The surface this binder covers has two parts. One is a strand mixing a threonine, acidic residues and greasy ones. The other is a loop where an acidic residue leads into isoleucine, proline and phenylalanine. They belong to galectin-5-like isoform X1 from the clam Mercenaria mercenaria, shown here as a sequence that may be a single domain. Galectins are best known for binding galactose-containing sugars. The binder is a nanobody, a single antibody domain that reaches its target mainly through three loops, CDR1 to CDR3.

All structures here are models, and every verdict on binding comes from computed scoring of the interface, not from a laboratory measurement.

Target sequence: MAHDEVFSTKSPPVPFVYNFGQLTTGKLVKIDGVSHANPSRFTIYIQQGGDREPHEIGMCFDARFKFNADKHVIVRNHKQGGWGTEERDIPFFPFHEGKPFSITILFQQNCFKVTVNNTDFLEFSHRFRPMEYQNTVRIDGDVQLSQVVILQRISYGQQETSTVYGECV

Starting nanobody: QVQLQESGGGLVQAGGSLRLSCAASGNTFGISAMGWYRQAPGKEREFVAGIFRGEPHYADSVKGRFTISRDNAKNTVYLQMNSLKPEDTAVYYCAAYIRRRSSNYWGQGTQVTVSS

The two are predicted to dock like this:
Amino acid sequence: MAHDEVFSTKSPPVPFVYNFGQLTTGKLVKIDGVSHANPSRFTIYIQQGGDREPHEIGMCFDARFKFNADKHVIVRNHKQGGWGTEERDIPFFPFHEGKPFSITILFQQNCFKVTVNNTDFLEFSHRFRPMEYQNTVRIDGDVQLSQVVILQRISYGQQETSTVYGECV
Amino acid sequence: QVQLQESGGGLVQAGGSLRLSCAASGNTFGISAMGWYRQAPGKEREFVAGIFRGEPHYADSVKGRFTISRDNAKNTVYLQMNSLKPEDTAVYYCAAYIRRRSSNYWGQGTQVTVSS
């Protein structure tokens, strides 16, 4: 798959905030990190601007090891005039205390497609449009970051590559 | 719509074993994981074990005692439960995860009761 690299950094501090510009189809955020030894949660936001309380969040991916009553859940939501309805279903909790992980978030026409440890894991359907102003990734919580990479996939001749069962495009 | 049918629940003494089965039928297209959750009275449904892309995953409370396996040809998942404890008493629900919808589909549940 052809890409342009937009940004790359190694061992950045947490909280990490980076404005990658316009959120365009094929934008991919790759996050390599290590959960703390005794973590509560870490969160990834694709949001409008760099504030801690942004007006809009296109996607919040909140991995909760133990937070209030939640144990080993991943909460996904959006924010636009308030928080929407949480999505919580996962096949299993893929993060482990003190262990490394890799997450990718790919912005597609109808959803964010998320992989964990190089395996397709979940999809979050877009809750509002347009998404182009969701121009910033913020990563916060009980995680150390090894690397953050932002790529832009380049489409040429591969416009109709869907699976048999109609994955998010 | 996917349909899930559990079997194999029952009453067993502490230290005993049970084997649960769950067969998926109907529209099984897009199932990316199958597994088991359980719910004891007054508690939230909790993950027990699952198979995702051929790899088993277990809750800490059952590791070493429970073994999950899947027969892909039959779209059936099995949970071998050994060294059962009273704390394992719950309704066990089969789950099929559809990644496209990021949602679990549930069976009706099967009661497992472990007596001291």
């Amino acid at each position: 798959m052809a890409h342009d690299e937009v940004f790359s950094t190694k061992s950045p501090p947490v909280p990490f905030v980076y404005n990658f510009g316009q959120l365009t189809t094929g934008k991919l955020v790759k996050i390599d990190g290590v959960s703390h030894a005794n973590p509560s949660r870490f969160t990834i936001y694709i949001q409008q601007g760099g504030d801690r309380e942004p007006h809009e969040i296109g996607m919040c991916f909140d991995a909760r090891f133990k937070f209030n009553a939640d144990k080993h859940v991943i909460v996904r939501n959006h924010k636009q005039g308030g928080w929407g309805t949480e999505e919580r279903d996962i096949p299993f909790f893929p993060f482990h205390e003190g262990k490394p992980f890799s997450i990718t978030i790919l912005f597609q026409q109808n959803c964010f497609k998320v992989t964990v440890n190089n395996t397709d894991f979940l999809e979050f359907s877009h809750r509002f449009r347009p998404m182009e102003y969701q121009n910033t990734v913020r990563i916060d919580g009980d995680v150390q970051l090894s690397q953050v990479v932002i790529l832009q996939r380049i489409s040429y001749g591969q416009q109709e590559t869907s699976t048999v069962y109609g994955e998010c495009v | 719509q996917v349909q899930l049918q559990e079997s194999g629940g029952g009453l067993v003494q502490a230290g005993g074993s049970l084997r649960l089965s769950c067969a998926a039928s109907g529209n099984t297209f897009g199932i990316s994981a199958m597994g088991w959750y359980r719910q004891a009275p007054g508690k939230e449904r909790e993950f027990v074990a699952g198979i995702f892309r051929g790899e088993p995953h277990y809750a800490d409370s059952v590791k070493g005692r429970f073994t999950i396996s899947r027969d892909n040809a039959k779209n059936t998942v099995y949970l071998q439960m050994n060294s059962l404890k009273p704390e394992d008493t719950a309704v066990y629900y089969c789950a099929a995860y559809i990644r496209r919808r990021s949602s679990n589909y549930w069976g009706q549940g099967t009661q497992v009761t472990v007596s001291s």

Residues are numbered sequentially along each chain, not by an antibody scheme. On the target, the strand part runs from T119 to E123, with R76 nearby, and the loop part from D89 to F92, with V169 at the edge. In the starting model, the binder's CDR2 residues F52, R53 and H57 lie over T119, P91 and F92. Its CDR3, from Y97 to N104, spans D89 to P91 and D120 to E123. This design is the first baseline.

## Step 1: S103->T/N104->S

Both residues sit near the end of CDR3. What happens when they change together?

Prediction: the double edit underperforms the baseline in silico, so the starting design stays. Position 103 makes only marginal contact with target D89 before and after. At 104, the backbone hydrogen bond to D89 and the packing there survive, but the side-chain bond to the backbone of I90 disappears. Binder Y37 loses its own bond to I90 too. Serine is shorter than asparagine, which may explain the first loss, but the pair can't be separated here.

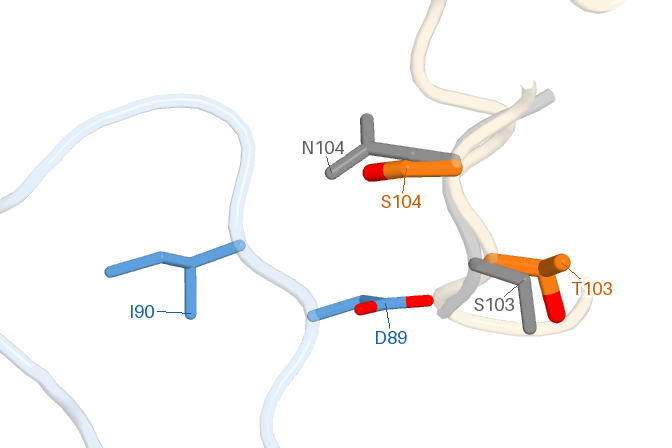
Old side chains in gray and new ones in orange for N104->S and S103->T, with target residues D89 and I90 in blue. In every panel, a dashed line is a polar contact in that particular model; the discussion ignores those that don't recur across predictions.

## Step 2: R99->H

R99 sits mid-CDR3, facing the target's strand. Does histidine suit this place?

Prediction: computed binding is about level, and the baseline is unchanged. R99 packs on D120 and F121 and forms a salt bridge with E123, though with the like charge of K113 close by. H99 gives up the salt bridge, keeps the packing, adds L122, and bonds through its side chain to the backbone of F121. The gains and losses plausibly offset each other.

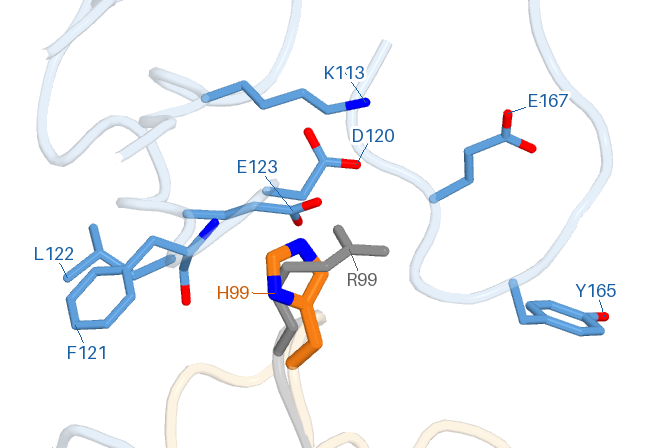
Close-up of R99->H with target residues K113, D120, F121, L122, E123, Y165 and E167.

## Step 3: F52->H

F52 is a CDR2 residue. What does trading its ring for histidine's do?

Prediction: the edit comes out ahead, and H52 joins the baseline. F52 packs on P91, F92 and T119. H52 still packs on P91 and F92, and its side chain now bonds to the backbone of D120. A likely reason is that histidine is both flat and polar, so it can stack and hydrogen-bond, while phenylalanine can only pack. R99 also gains a salt bridge with D120, while Y97 loses its bond to the backbone of F121.

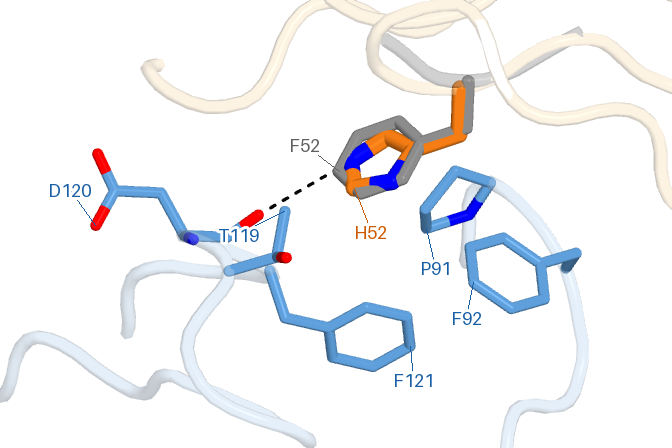
Close-up of F52->H with target residues P91, F92, T119, D120 and F121.

## Step 4: S103->Y

Position 103 returns, alone this time. How does a large aromatic side chain fare?

Prediction: the edit underperforms by a wide margin, and S103 stays. The contact with D89 is marginal either way, so the new ring earns nothing visible. Elsewhere, R53 no longer packs on T119, and R99 loses its salt bridge with D120. Tyrosine's bulk may disturb the neighbouring contacts, but these losses only partly account for so large a drop.

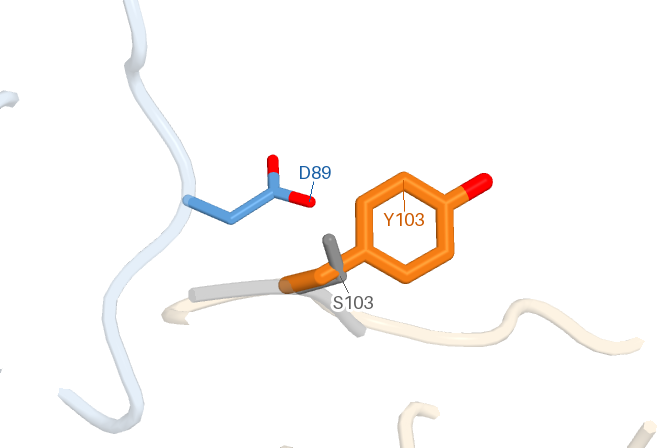
Close-up of S103->Y with target residue D89.

## Step 5: H57->F/S102->Y

H57 is in CDR2 and S102 in CDR3. What if both become larger aromatics?

Prediction: the pair is predicted to diminish binding severely, and the baseline holds. H57 had packed on F92, and the S102 side chain had bonded to the backbone of E123. The model can no longer place the variant with confidence, so its new contacts can't be read. Tyrosine is far bulkier than serine and may not fit, but this step can't say which edit does the harm.

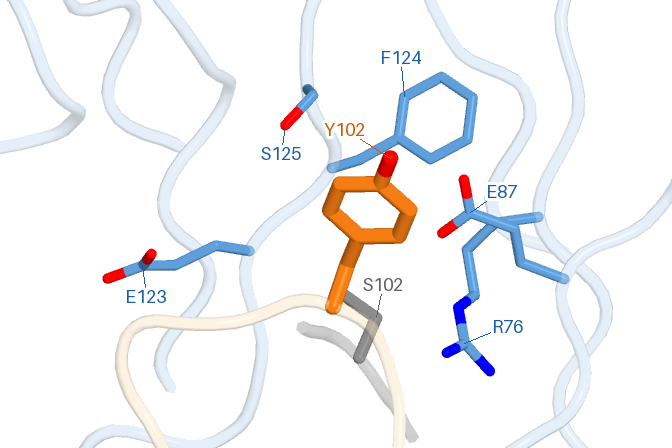
Close-up of S102->Y with target residues R76, E87, E123, F124 and S125.

## Step 6: N104->S

Here is the serine from step 1 without its partner, on a baseline that now has H52. Does it behave the same way?

Prediction: computed binding neither rises nor falls appreciably, and N104 is kept. The side-chain bond to the backbone of I90 goes, while the backbone bond to D89 remains and packing on D89 appears. The side-chain bond therefore seems dispensable here. That doesn't prove S103->T caused the loss in step 1, because the baselines differ.

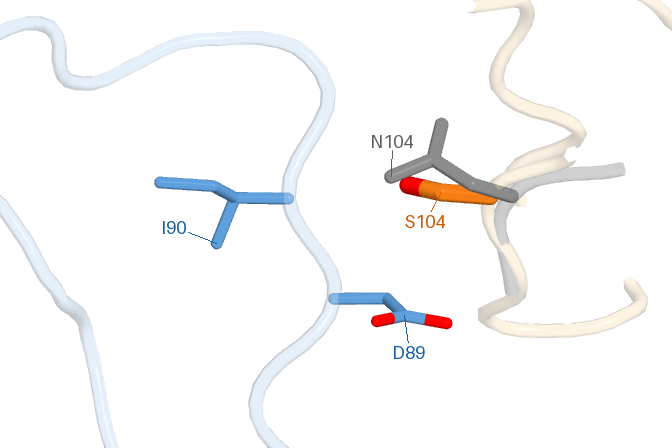
Close-up of N104->S with target residues D89 and I90.

## Step 7: Y97->I/S102->H

Two CDR3 positions change at once. Can isoleucine and histidine stand in for tyrosine and serine?

Prediction: the double edit falls far behind, and the baseline stands. Y97 had packed on D89, I90 and P91, and S102 had bonded to the backbone of E123. Neither replacement has a trustworthy modelled position. Isoleucine is greasy but lacks an aromatic ring, which may matter beside P91. The blame remains shared between the two edits.

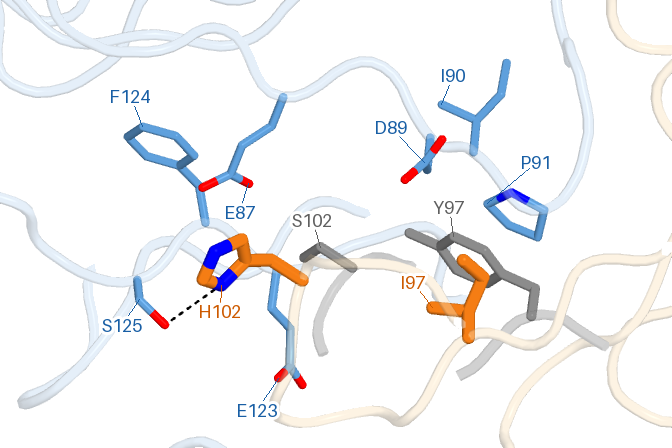
Close-up of Y97->I and S102->H with target residues E87, D89, I90, P91, E123, F124 and S125.

## Step 8: Y97->R

Now Y97 changes by itself. Would a long, charged side chain serve?

Prediction: computed binding goes down sharply, and Y97 stays. The tyrosine's packing on D89, I90 and P91 has no reliable replacement, as the variant's pose is uncertain. Arginine brings a positive charge to a spot bordered by greasy I90 and P91, a probable mismatch even with acidic D89 nearby.

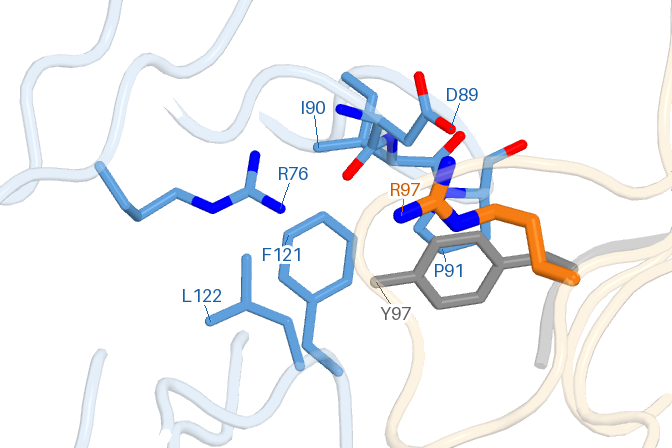
Close-up of Y97->R, the variant laid onto the earlier design's pose, with target residues R76, D89, I90, P91, F121 and L122.

## Step 9: R53->I/Y97->G

One edit is in CDR2, the other in CDR3. What becomes of the interface?

Prediction: this pair trails the baseline by a large margin and is dropped. R53 had packed on T119, and Y97 on D89, I90 and P91. The variant again has no dependable pose. Glycine has no side chain to replace the tyrosine's packing, a likely contributor, but the effect of R53->I stays unknown.

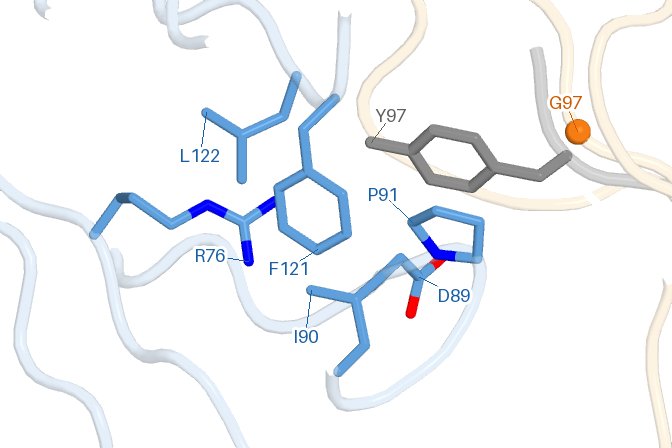
Close-up of Y97->G, the variant laid onto the earlier design's pose, with target residues R76, D89, I90, P91, F121 and L122.

## Step 10: S102->T

Threonine keeps serine's hydroxyl and adds one methyl group. Is that a small change at 102?

Prediction: no, the edit is far behind in silico, and S102 stays. Serine's bond to the backbone of E123 can't be confirmed in the variant, whose pose is unreliable. Because the hydroxyl is still present, the extra bulk is the likelier problem, which suggests a tight site.

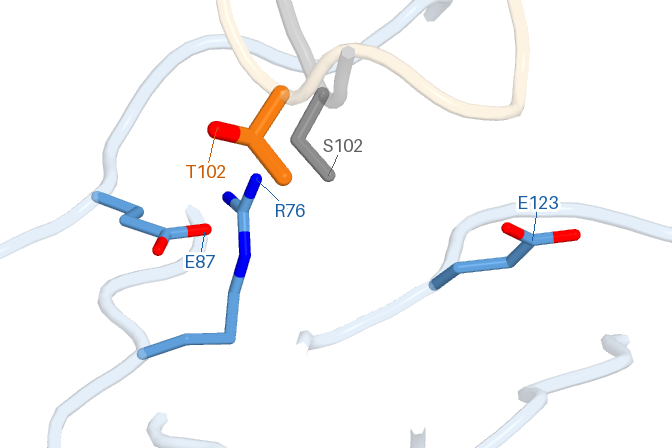
Close-up of S102->T with target residues R76, E87 and E123.

## Step 11: R99->L

Position 99 is tested again, now with a greasy side chain. What does losing the charge do?

Prediction: the edit is predicted to boost binding, and L99 enters the baseline beside H52. R99 had packed on D120, F121, L122 and E123, with salt bridges to both acids. L99 keeps all four packing contacts without the salt bridges. Leucine probably suits greasy F121 and L122 better. Nearby, R100 picks up a salt bridge with E123, and Y97 regains its bond to the backbone of F121.

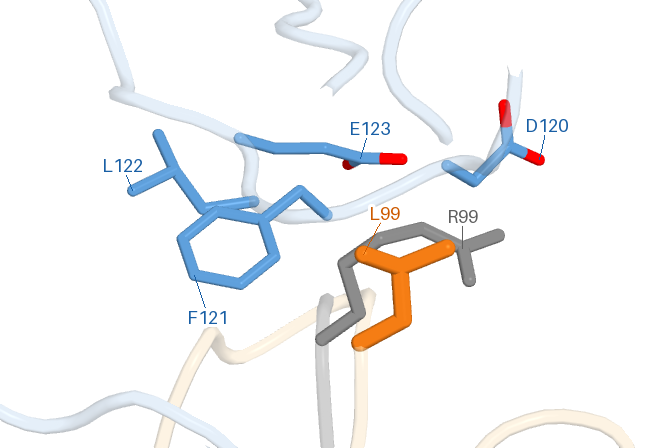
Close-up of R99->L with target residues D120, F121, L122 and E123.

## Step 12: R100->G

R100 is the next residue along CDR3. What if its side chain is removed?

Prediction: computed binding drops steeply, and R100 is retained. The arginine's salt bridge with E123 and its packing on E167 vanish, leaving G100 a faint contact with E123. Losing the whole side chain, charge included, is the simplest explanation.

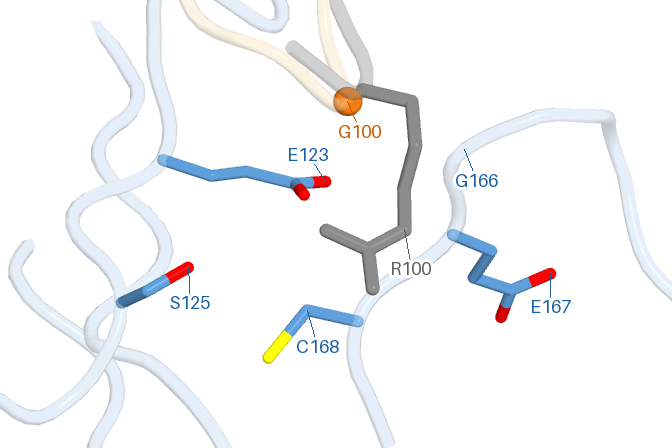
Close-up of R100->G with target residues E123, S125, G166, E167 and C168.

## Step 13: R53->Y/S103->K

CDR2 gains an aromatic ring while CDR3 gains a positive charge. How does the combination do?

Prediction: the pair outperforms the baseline in silico, so Y53 and K103 are both carried forward. R53 packs on T119, and Y53 packs on T119 and D120. K103, like S103, only grazes D89. The visible gain is tyrosine's broader packing, but without the single edits, credit can't be divided.

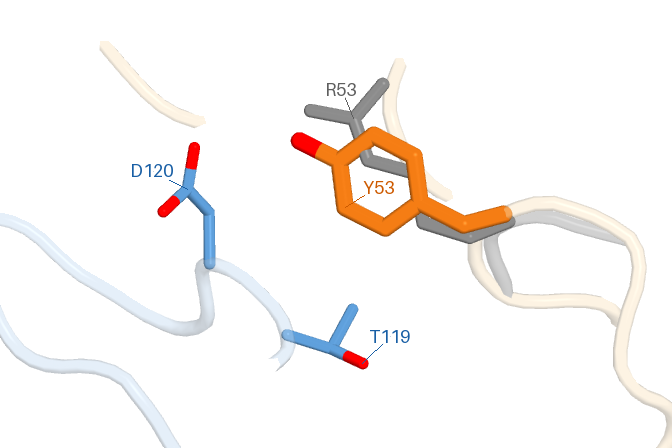
Close-up of R53->Y with target residues T119 and D120.

## Step 14: R100->K

Lysine keeps the positive charge at 100. Is it an equal substitute?

Prediction: the two are about even, and the baseline keeps R100. In the current model, R100 bonds through its side chain to the backbone of V169. K100 loses that bond and has only light contact with E123, E167 and V169. The bond seems to add little on its own.

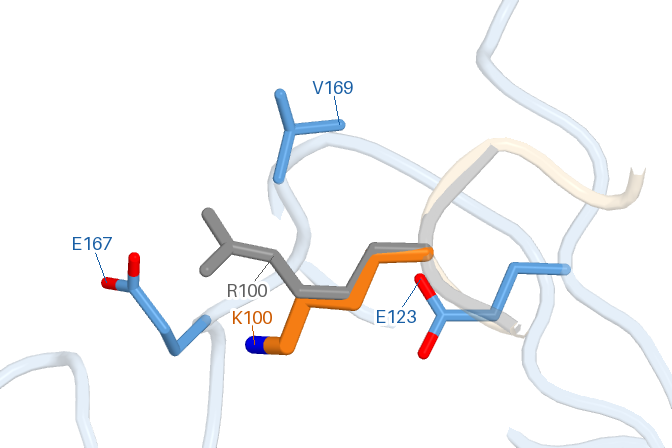
Close-up of R100->K with target residues E123, E167 and V169.

## Step 15: R100->W

Tryptophan is large, aromatic and uncharged. How does it compare at 100?

Prediction: the result is roughly a tie, and R100 stays. The bond to V169 is lost, and W100 makes only slight contact with E123. A positive charge therefore doesn't look essential here, though the contacts don't show what makes up for it.

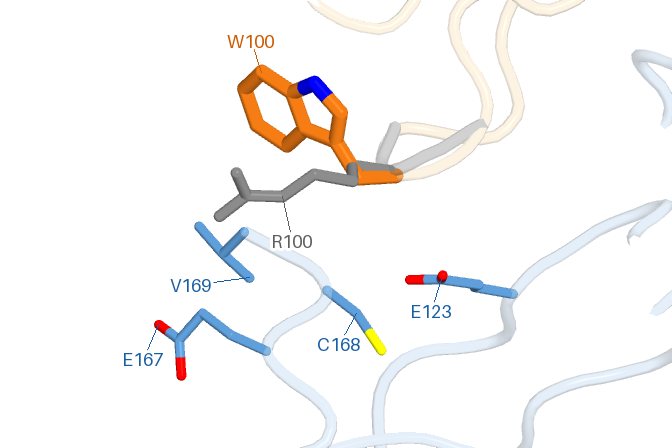
Close-up of R100->W with target residues E123, E167, C168 and V169.

## Step 16: N104->L

Leucine can't form side-chain hydrogen bonds. Does position 104 need them?

Prediction: apparently not, as computed binding holds steady; N104 remains. Its side-chain bond to the backbone of I90 is lost, and so is Y37's. The backbone bond to D89 persists, and L104 packs on D89. That backbone bond, which doesn't depend on side-chain polarity, may be the more important feature.

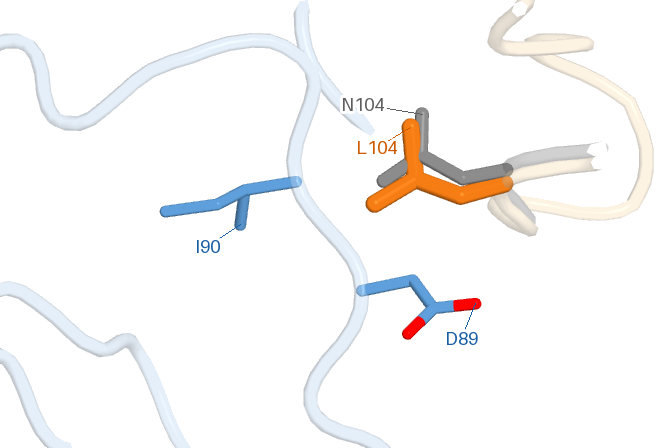
Close-up of N104->L with target residues D89 and I90.

## Step 17: Y97->K

Lysine is long, flexible and charged. Can it replace Y97 in the current baseline?

Prediction: it is predicted to diminish binding greatly, and Y97 stays. The tyrosine packs on I90 and P91 and bonds through its side chain to the backbone of F121. None of this can be confidently modelled for lysine, which lacks the aromatic ring to lie against those greasy residues.

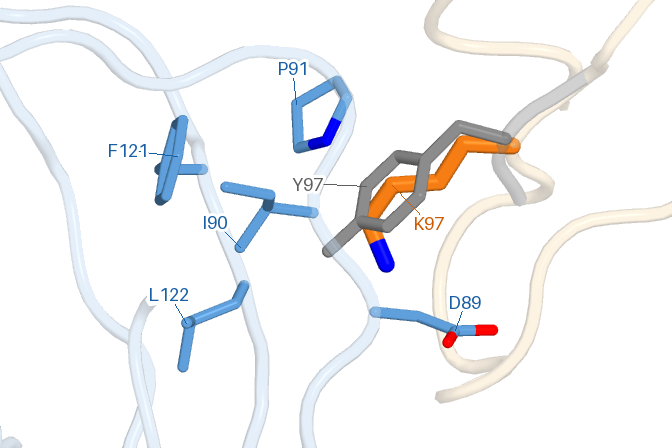
Close-up of Y97->K, the variant laid onto the earlier design's pose, with target residues D89, I90, P91, F121 and L122.

## Step 18: R100->Y

Tyrosine offers position 100 a ring with a hydroxyl. What changes?

Prediction: very little, with variant and baseline close to level, so R100 is kept. The bond to the backbone of V169 gives way to packing on Y165. One modest contact at the rim seems to replace another.

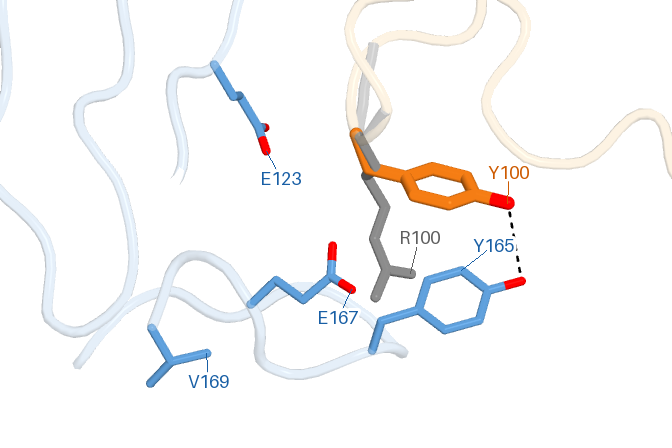
Close-up of R100->Y with target residues E123, Y165, E167 and V169.

## The best design and what the target wants

The best design is the baseline set at step 13. It carries F52->H, R53->Y, R99->L and S103->K, and is predicted to bind far better than the start.

Final nanobody: QVQLQESGGGLVQAGGSLRLSCAASGNTFGISAMGWYRQAPGKEREFVAGIHYGEPHYADSVKGRFTISRDNAKNTVYLQMNSLKPEDTAVYYCAAYILRRSKNYWGQGTQVTVSS

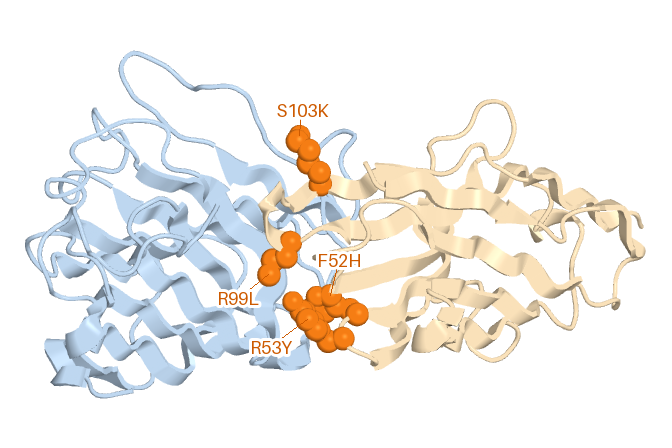
The whole final complex, with the target in pale blue, the binder in pale orange, and the side chains that differ from the start as orange spheres.

The predictions favor a binder that keeps Y97 against I90 and P91. Arginine and lysine each fail there alone, and isoleucine and glycine fail within pairs. They also favor a small serine at 102, bonded to the backbone of E123, since even threonine is costly.

Around these anchors, position 52 wants a flat, polar ring such as histidine, able to pack on P91 and F92 and reach the backbone of D120. Position 99 favors greasy leucine over F121 and L122, with histidine no better than the original arginine. Tyrosine at 53 looks promising over T119 and D120, but was tested only alongside S103->K.

Position 100 accepts arginine, lysine, tryptophan or tyrosine, but glycine is best avoided. Position 104 tolerates serine or leucine while its backbone bond to D89 holds. At 103, tyrosine is to be avoided, and lysine is acceptable at least beside Y53. H57 remains an open question, because its only edit came paired with a change at 102.